# Fitting a nanobody to a helical face of acylphosphatase

This site on *Pseudoduganella* acylphosphatase poses a problem of mixed chemistry. Two helices and their neighboring loops place alanine, leucine and tryptophan beside acidic side chains and a glutamine. A binder has to cover the nonpolar surface without stranding polar groups away from both water and hydrogen-bond partners.

Target sequence: MAIRLIIEGTVQGVGFRHALATEATALGLDGWVCNRRDGTVEACLRGPQDQVEALAAWSRHGPPGARVTGLTRTVADDGEIAGNGFHIAATR

Starting nanobody (VHH, 122 residues): QVQLVESGGGLVQAGGSLRLSCAASGLTFSRSPLGWFRQAPGKEREFVAAITFLDLTFYADSVKGRFTISRDNSKNTQYLQMNSLKPEDTAVYYCAAGRVGRYYLESSYDYWGQGTQVTVSS

Predicted complex (target, then binder):
Amino acid sequence: MAIRLIIEGTVQGVGFRHALATEATALGLDGWVCNRRDGTVEACLRGPQDQVEALAAWSRHGPPGARVTGLTRTVADDGEIAGNGFHIAATR
Amino acid sequence: QVQLVESGGGLVQAGGSLRLSCAASGLTFSRSPLGWFRQAPGKEREFVAAITFLDLTFYADSVKGRFTISRDNSKNTQYLQMNSLKPEDTAVYYCAAGRVGRYYLESSYDYWGQGTQVTVSS
Repeated sequence: MAIRLIIEGTVQGVGFRHALATEATALGLDGWVCNRRDGTVEACLRGPQDQVEALAAWSRHGPPGARVTGLTRTVADDGEIAGNGFHIAATR
Repeated sequence: QVQLVESGGGLVQAGGSLRLSCAASGLTFSRSPLGWFRQAPGKEREFVAAITFLDLTFYADSVKGRFTISRDNSKNTQYLQMNSLKPEDTAVYYCAAGRVGRYYLESSYDYWGQGTQVTVSS
């Protein structure tokens, strides 16, 4: 299962990327997370459906200090996630 | 030195309940990935339940809906509530911590308790 998330709100500068990347790595998911210049956080997650769904559900609330006002979920293309592992990607 | 100590095992009739506890020293459980595994006689150790860094929970299909993993950070302790117990749940139950990797793989956990026996009679 591979999905893309766009996370809107007060979501940058609150540890969102770090929390998401740490959990995705601990679950053994592949993909990436980054800040976007429009103030959102973007992530691509690939892995078992139950684990991807659980992390997507957590992203509706985020870490302490985050205020999520919107979450957009779409199907991700495998080409959007190159290789194995999960990392924090450059701002785009 | 990290130590994990399980307690709360014992003998119980089918349909009964037990709560296992795992207390840690030398390791702080808050926001740490934690797990429970079990091993029946003559079988390989198998995954039972996990609670992740973000408090997400996962369960083996055989226990889903009957078992609940939780933790109390103020006591540095994790718990496994086991309801509607069946004879097939008879095993030594192990607490695990310090996960790097997939939550269902025992090789992903650095620290293990000594185990506590759970026996479910029919």

Every structure and binding outcome here is computed rather than measured. Numbering is sequential along each chain and follows no antibody scheme.

At the start, binder Thr52 in CDR2 hydrogen-bonds to target Glu23. Binder Phe53 rests on target Thr22, while binder Leu54, Leu56 and Phe58 together cover target Glu23, Leu27, Gln51, Ala54 and Trp58. In CDR3, Arg102 hydrogen-bonds to the backbone of target Leu27 and Gly28, and binder Tyr103 to target Asp50 and Gln51. Each variant is built on and compared with the parent, meaning the best design so far.

## 1. L54I

Should the binder carry L54I, its predicted affinity falls sharply. In the parent, Leu54 of CDR2 lies against target Glu23 and Trp58; with isoleucine, no reliable binding pose emerges. The two side chains are equal in size, so branching nearer the backbone may spoil the fit. The starting design remains the parent.

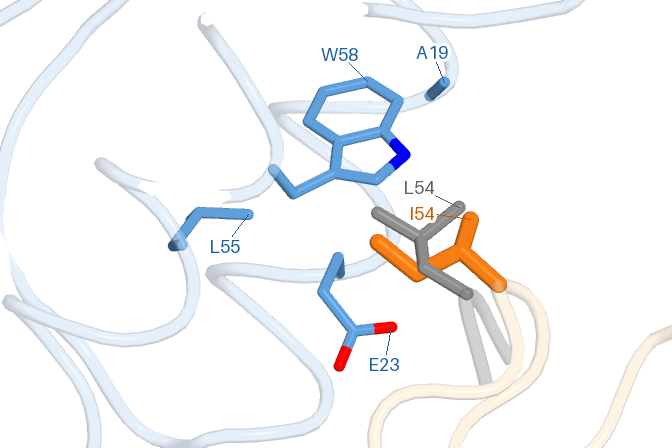
Binder change L54I, with the old side chain in gray, the new one in orange, and target Ala19, Glu23, Leu55 and Trp58 in blue. Dashes in these pictures mark polar contacts in a single prediction; the discussion ignores those that don't recur across predictions.

## 2. F58N

Introduce F58N and the result is a large decline in predicted binding. The parent's Phe58, in CDR2, covers target Leu27, Gln51 and Ala54. A small polar amide probably cannot replace that broad nonpolar face, though the variant's placement is too uncertain to confirm this. Phenylalanine stays.

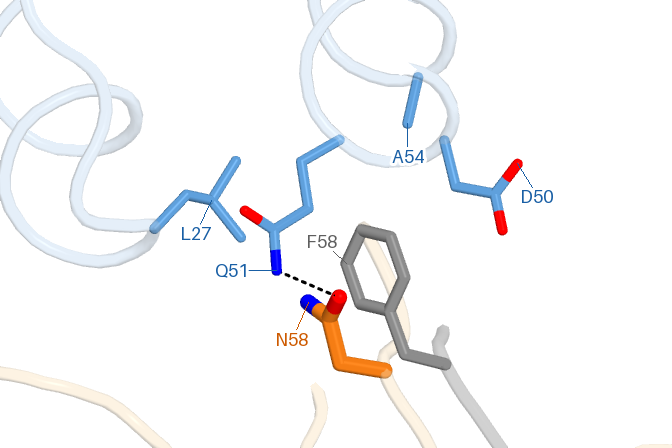
Binder change F58N beside target Leu27, Asp50, Gln51 and Ala54.

## 3. G101L

Incorporating G101L is expected to reduce affinity. The parent's Gly101, in CDR3, only grazes target Ala26 and Leu27, and the leucine variant has no well-defined pose. There may be little room for a side chain here, or the loop may need glycine's backbone freedom. The change is dropped.

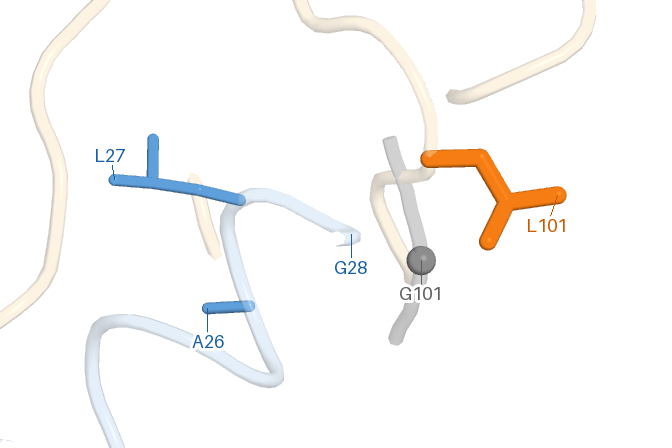
Binder change G101L near target Ala26, Leu27 and Gly28.

## 4. R31I/T52R/L56Q

Here the binder carries R31I/T52R/L56Q and is predicted to bind far less well than the parent. Binder Arg31, in CDR1, has no persistent contact to lose, but Thr52 and Leu56 in CDR2 both meet target Glu23. Crowding from arginine or added polarity from glutamine could be responsible, but the variant cannot be placed reliably and no change is isolated. None is kept.

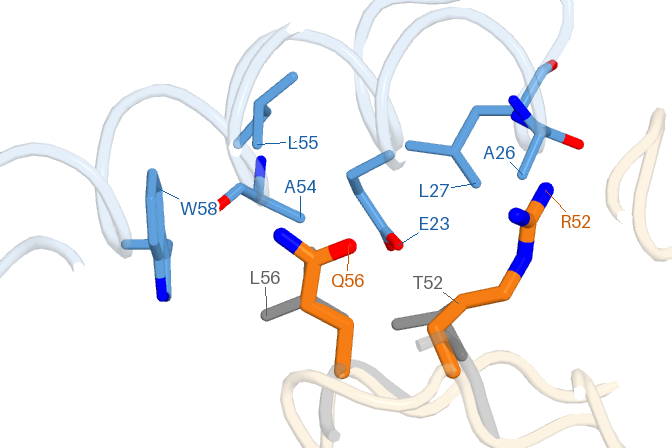
Binder changes L56Q and T52R, laid onto the parent's pose, near target Glu23, Leu27, Ala54 and Trp58.

## 5. L54F/F58Y/R99Y

Should the binder carry L54F/F58Y/R99Y, its computed affinity drops steeply. Two changes enlarge CDR2 side chains that already sit against the target helices, while Arg99 in CDR3 only brushes target Ala26. Overfilling is plausible, but with three changes and no trustworthy pose, the cause stays open. The parent stands.

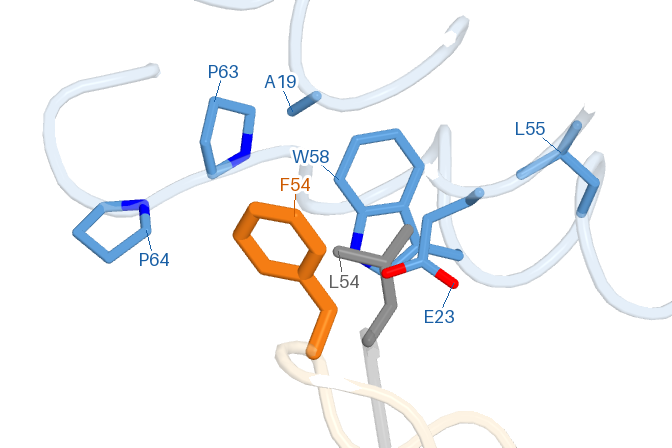
Binder change L54F among target Glu23, Trp58, Pro63 and Pro64.

## 6. Y103R

Introduce Y103R and predicted binding declines. The parent's Tyr103, in CDR3, leans on target Leu27 and Gln51 and hydrogen-bonds to target Asp50 and Gln51. Arginine could in principle pair with the aspartate, but no dependable pose supports that. A nearby opposite charge seems insufficient, and the change is set aside.

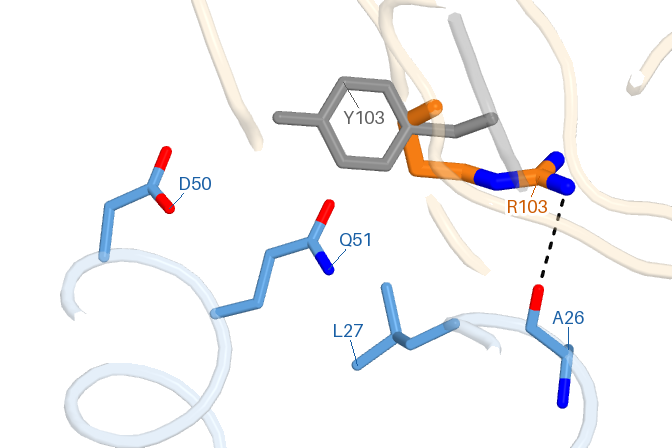
Binder change Y103R with target Ala26, Leu27, Asp50 and Gln51.

## 7. Y103V

Incorporating Y103V boosts predicted affinity. Binder Val103 gives up tyrosine's contacts with target Leu27 and Asp50 and makes a backbone hydrogen bond to target Gln51. Elsewhere, binder Leu56 gains contact with target Leu55. The smaller side chain may let the nanobody settle more closely, outweighing the lost hydrogen bond to aspartate. This variant becomes the parent.

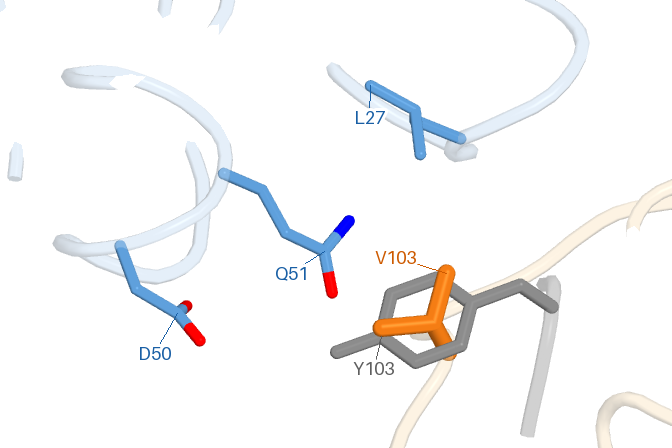
Binder change Y103V beside target Leu27, Asp50 and Gln51.

## 8. F58W

This variant carries F58W and falls far short of the parent in modelled binding. Binder Phe58 now lies against target Asp50, Gln51 and Ala54, whereas tryptophan yields no convincing complex. Since asparagine also fares poorly, the position seems to suit a nonpolar ring of about phenylalanine's size. Phenylalanine is retained.

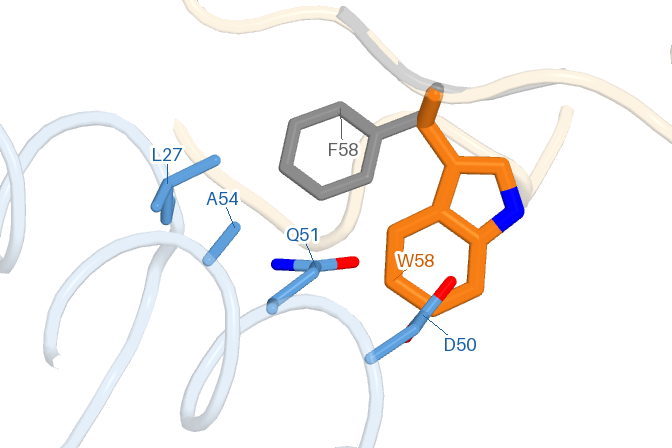
Binder change F58W, laid onto the parent's pose, with target Leu27, Asp50, Gln51 and Ala54.

## 9. L54I

Should the binder carry L54I alongside its Val103, predicted affinity again falls sharply. Leucine still contacts target Glu23 and Trp58, and isoleucine again leaves the pose unresolved. The same result in two backgrounds suggests a local preference for leucine's shape. The parent is unchanged.

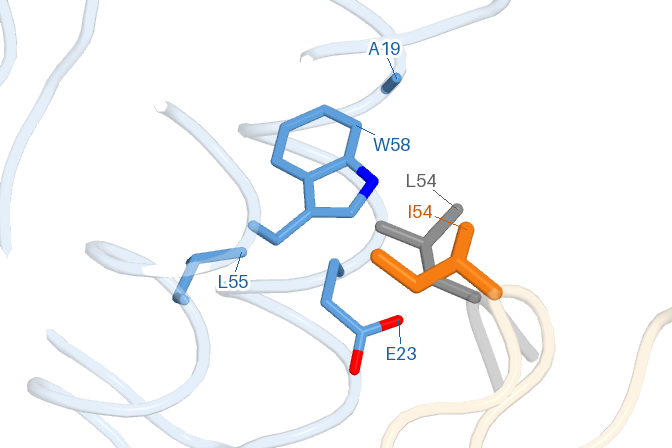
Binder change L54I near target Ala19, Glu23, Leu55 and Trp58.

## 10. P33L/L54G/F58N

Introduce P33L/L54G/F58N and what follows is a decline in computed binding. Binder Leu33, in CDR1, skims target Ala26 as proline does. Binder Gly54 trades leucine's packing for a backbone hydrogen bond to target Glu23, and binder Asn58 scarcely reaches target Leu27 and Gln51.

The pose shifts. Gains include a salt bridge from binder Lys64 to target Asp50, but binder Thr52 and Phe53 no longer rest on target Glu23, and binder Gly101 loses its backbone hydrogen bond with target Ala26. The new contacts apparently compensate only in part, so the parent stays.

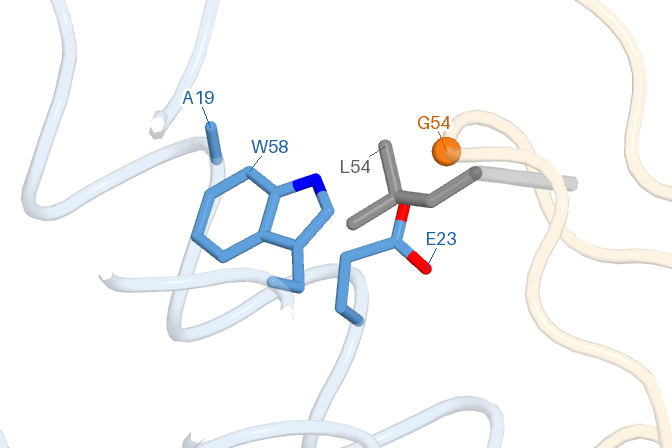
Binder change L54G with target Ala19, Glu23 and Trp58.

## 11. R102Y

Incorporating R102Y is predicted to boost affinity greatly. In the parent, Arg102 of CDR3 rests only on target Pro48; tyrosine covers both that proline and target Gly28. A flat ring suits a proline ring and the exposed backbone of a glycine, which may explain the gain. The new parent carries R102Y/Y103V.

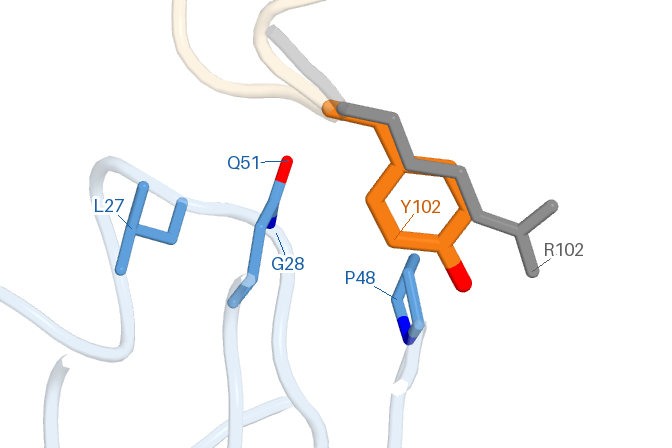
Binder change R102Y beside target Leu27, Gly28, Pro48 and Gln51.

## 12. D55G

Here the binder carries D55G and badly underperforms the parent in predicted binding. Neither aspartate nor glycine at this CDR2 position makes a lasting target contact, so the contacts do not explain the loss. Glycine might loosen the loop between binder Leu54 and Leu56. Aspartate is kept.

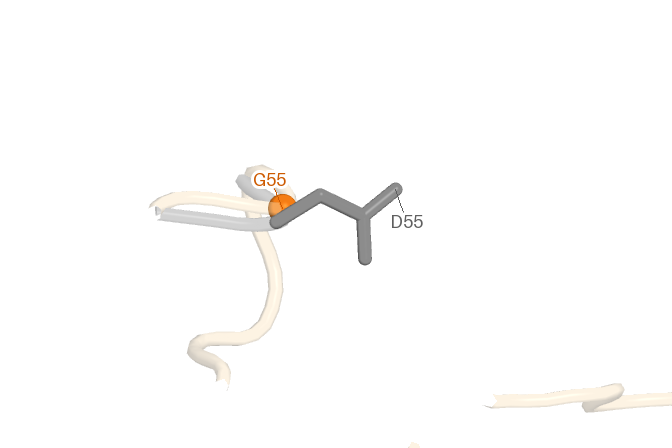
Binder change D55G, with no target residue close enough to be drawn.

## 13. V100A

Should the binder carry V100A, its expected affinity holds about steady. Valine at this CDR3 position lightly brushes target Thr25, Ala26 and Gly28, while alanine settles against target Ala26. The closer contact may offset the lost bulk. The parent keeps valine.

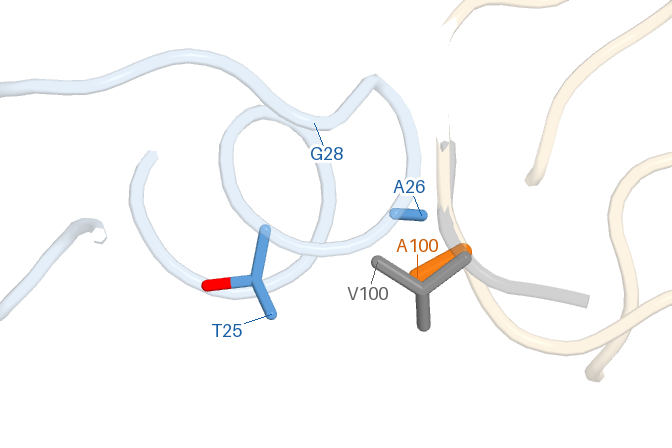
Binder change V100A near target Thr25, Ala26 and Gly28.

## 14. Y102M

Introduce Y102M and modelled binding declines steeply. Binder Met102 still reaches target Pro48 but loses tyrosine's contact with target Gly28. A flexible nonpolar chain appears to be a poor substitute for a ring spanning both loop residues. Tyrosine stays.

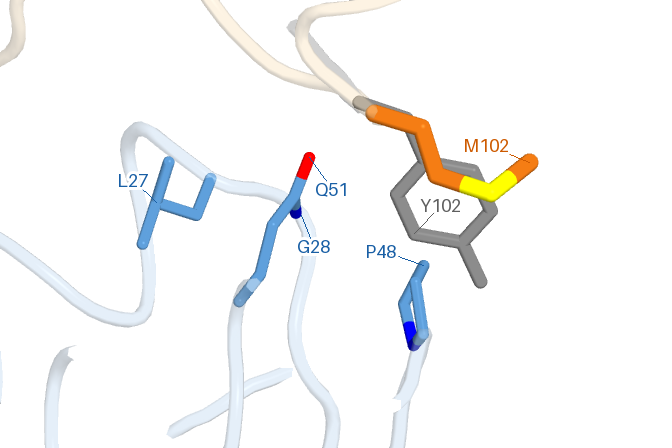
Binder change Y102M with target Leu27, Gly28, Pro48 and Gln51.

## 15. T52S/F53L/V100A

Incorporating T52S/F53L/V100A raises predicted affinity. Binder Ser52 keeps the hydrogen bond to target Glu23, although neither it nor binder Leu56 now presses against that glutamate. Where phenylalanine lies on target Thr22 and Glu23, binder Leu53 instead contacts target Ala26 and makes a backbone hydrogen bond to the glutamate. Binder Ala100 also meets target Ala26.

Smaller side chains may let CDR2 offer the carboxylate better hydrogen bonding. V100A alone is roughly neutral, which hints at the CDR2 pair or a combined effect, but no single change can be credited. All three enter the parent.

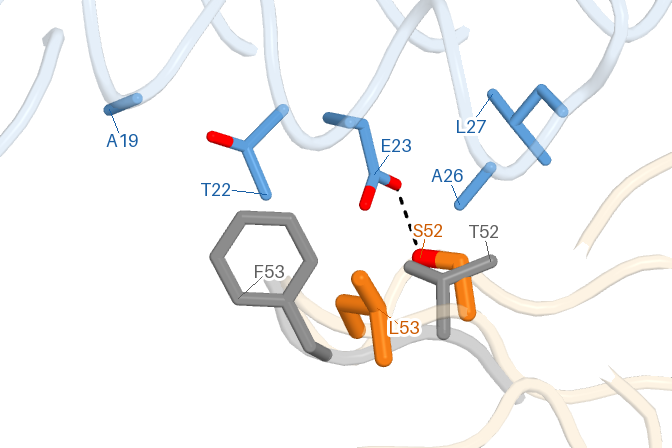
Binder changes F53L and T52S beside target Thr22, Glu23, Ala26 and Leu27.

## 16. F58D

This variant carries F58D and trails the parent by a wide margin in computed binding. Binder Phe58 spans target Leu27, Asp50, Gln51 and Ala54; with aspartate, no credible pose is found. Losing the ring and bringing negative charge near target Asp50 probably both hurt. The change is discarded.

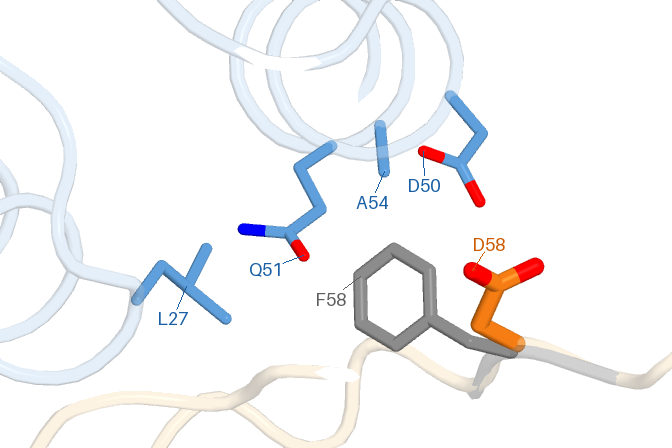
Binder change F58D, laid onto the parent's pose, near target Leu27, Asp50, Gln51 and Ala54.

## 17. L53F/Y102R/V103Y

Should the binder carry L53F/Y102R/V103Y, restoring three starting residues, its predicted affinity falls heavily. Binder Phe53 touches target Thr22, Glu23 and Ala26 but lacks leucine's backbone hydrogen bond. Binder Arg102 hydrogen-bonds to the backbone of target Gly28, and binder Tyr103 to target Asp50, while binder Tyr104 loses contact with target Pro48. The regained bonds seem not to repay the losses, consistent with the earlier single changes at binder positions 102 and 103. The parent stands.

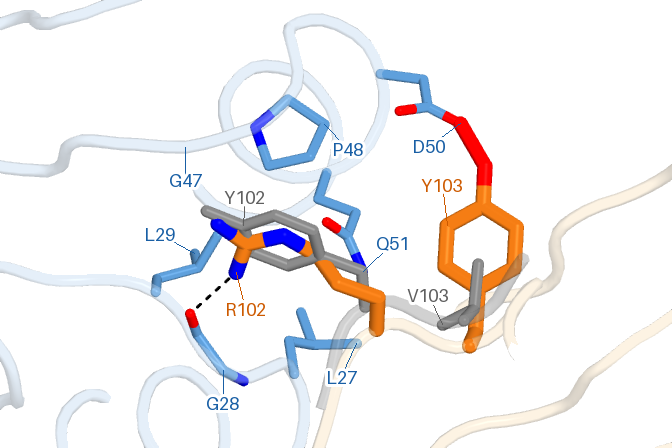
Binder changes Y102R and V103Y among target Gly28, Pro48, Asp50 and Gln51.

## 18. Y102L

Introduce Y102L and the outcome is a large drop in predicted binding. Like methionine, binder Leu102 keeps contact with target Pro48 and loses target Gly28. This supports the inference that the ring's shape and reach matter more than hydrophobicity alone. Tyrosine is retained.

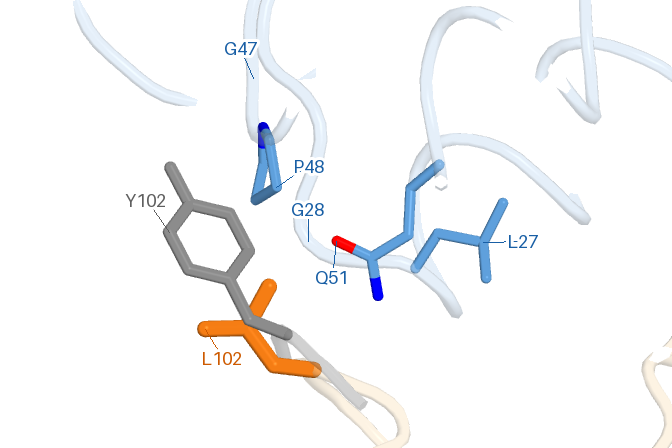
Binder change Y102L near target Gly28, Gly47, Pro48 and Gln51.

## The resulting design

The best design overall is variant 15, which carries T52S/F53L/V100A/R102Y/Y103V. It is predicted to bind far better than the starting nanobody, and its interface is modelled with confidence.

Final sequence: QVQLVESGGGLVQAGGSLRLSCAASGLTFSRSPLGWFRQAPGKEREFVAAISLLDLTFYADSVKGRFTISRDNSKNTQYLQMNSLKPEDTAVYYCAAGRAGYVYLESSYDYWGQGTQVTVSS

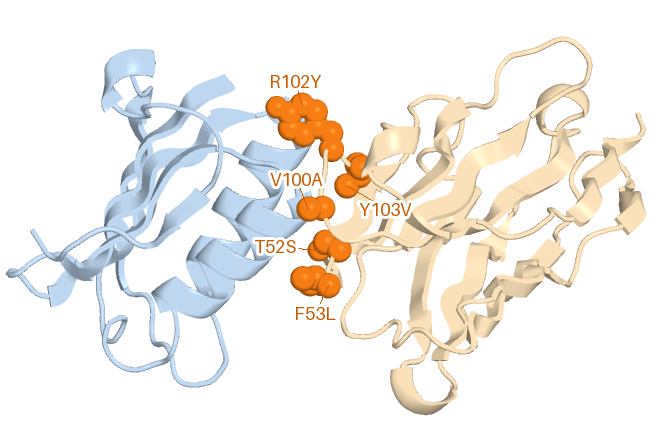
The whole final complex, with the target in pale blue, the binder in pale orange, and side chains that differ from the start as orange spheres.

## What this target wants

In CDR2, the predictions favor closely fitted nonpolar side chains: binder Leu54 against target Glu23 and Trp58, binder Leu56 against target Ala54, Leu55 and Trp58, and binder Phe58 across target Leu27, Asp50, Gln51 and Ala54. Target Glu23 takes hydrogen bonds from binder Ser52 and the backbone of binder Leu53 and Leu54, though serine at 52 and leucine at 53 are supported only as part of a combined change.

In CDR3, they favor an aromatic Tyr102 over target Gly28 and Pro48, with binder Tyr104 also on that proline, and a compact binder Val103 beside target Gln51. Binder Gly101 hydrogen-bonds backbone to backbone with target Ala26, and binder position 100 accepts alanine or valine.

On the binder, the predictions disfavor isoleucine at 54; a small polar, acidic or larger side chain at 58; leucine at 101; the nonaromatic residues tried at 102; and arginine or tyrosine at 103. They also disfavor glycine in place of binder Asp55, even though that residue has no steady contact with the target.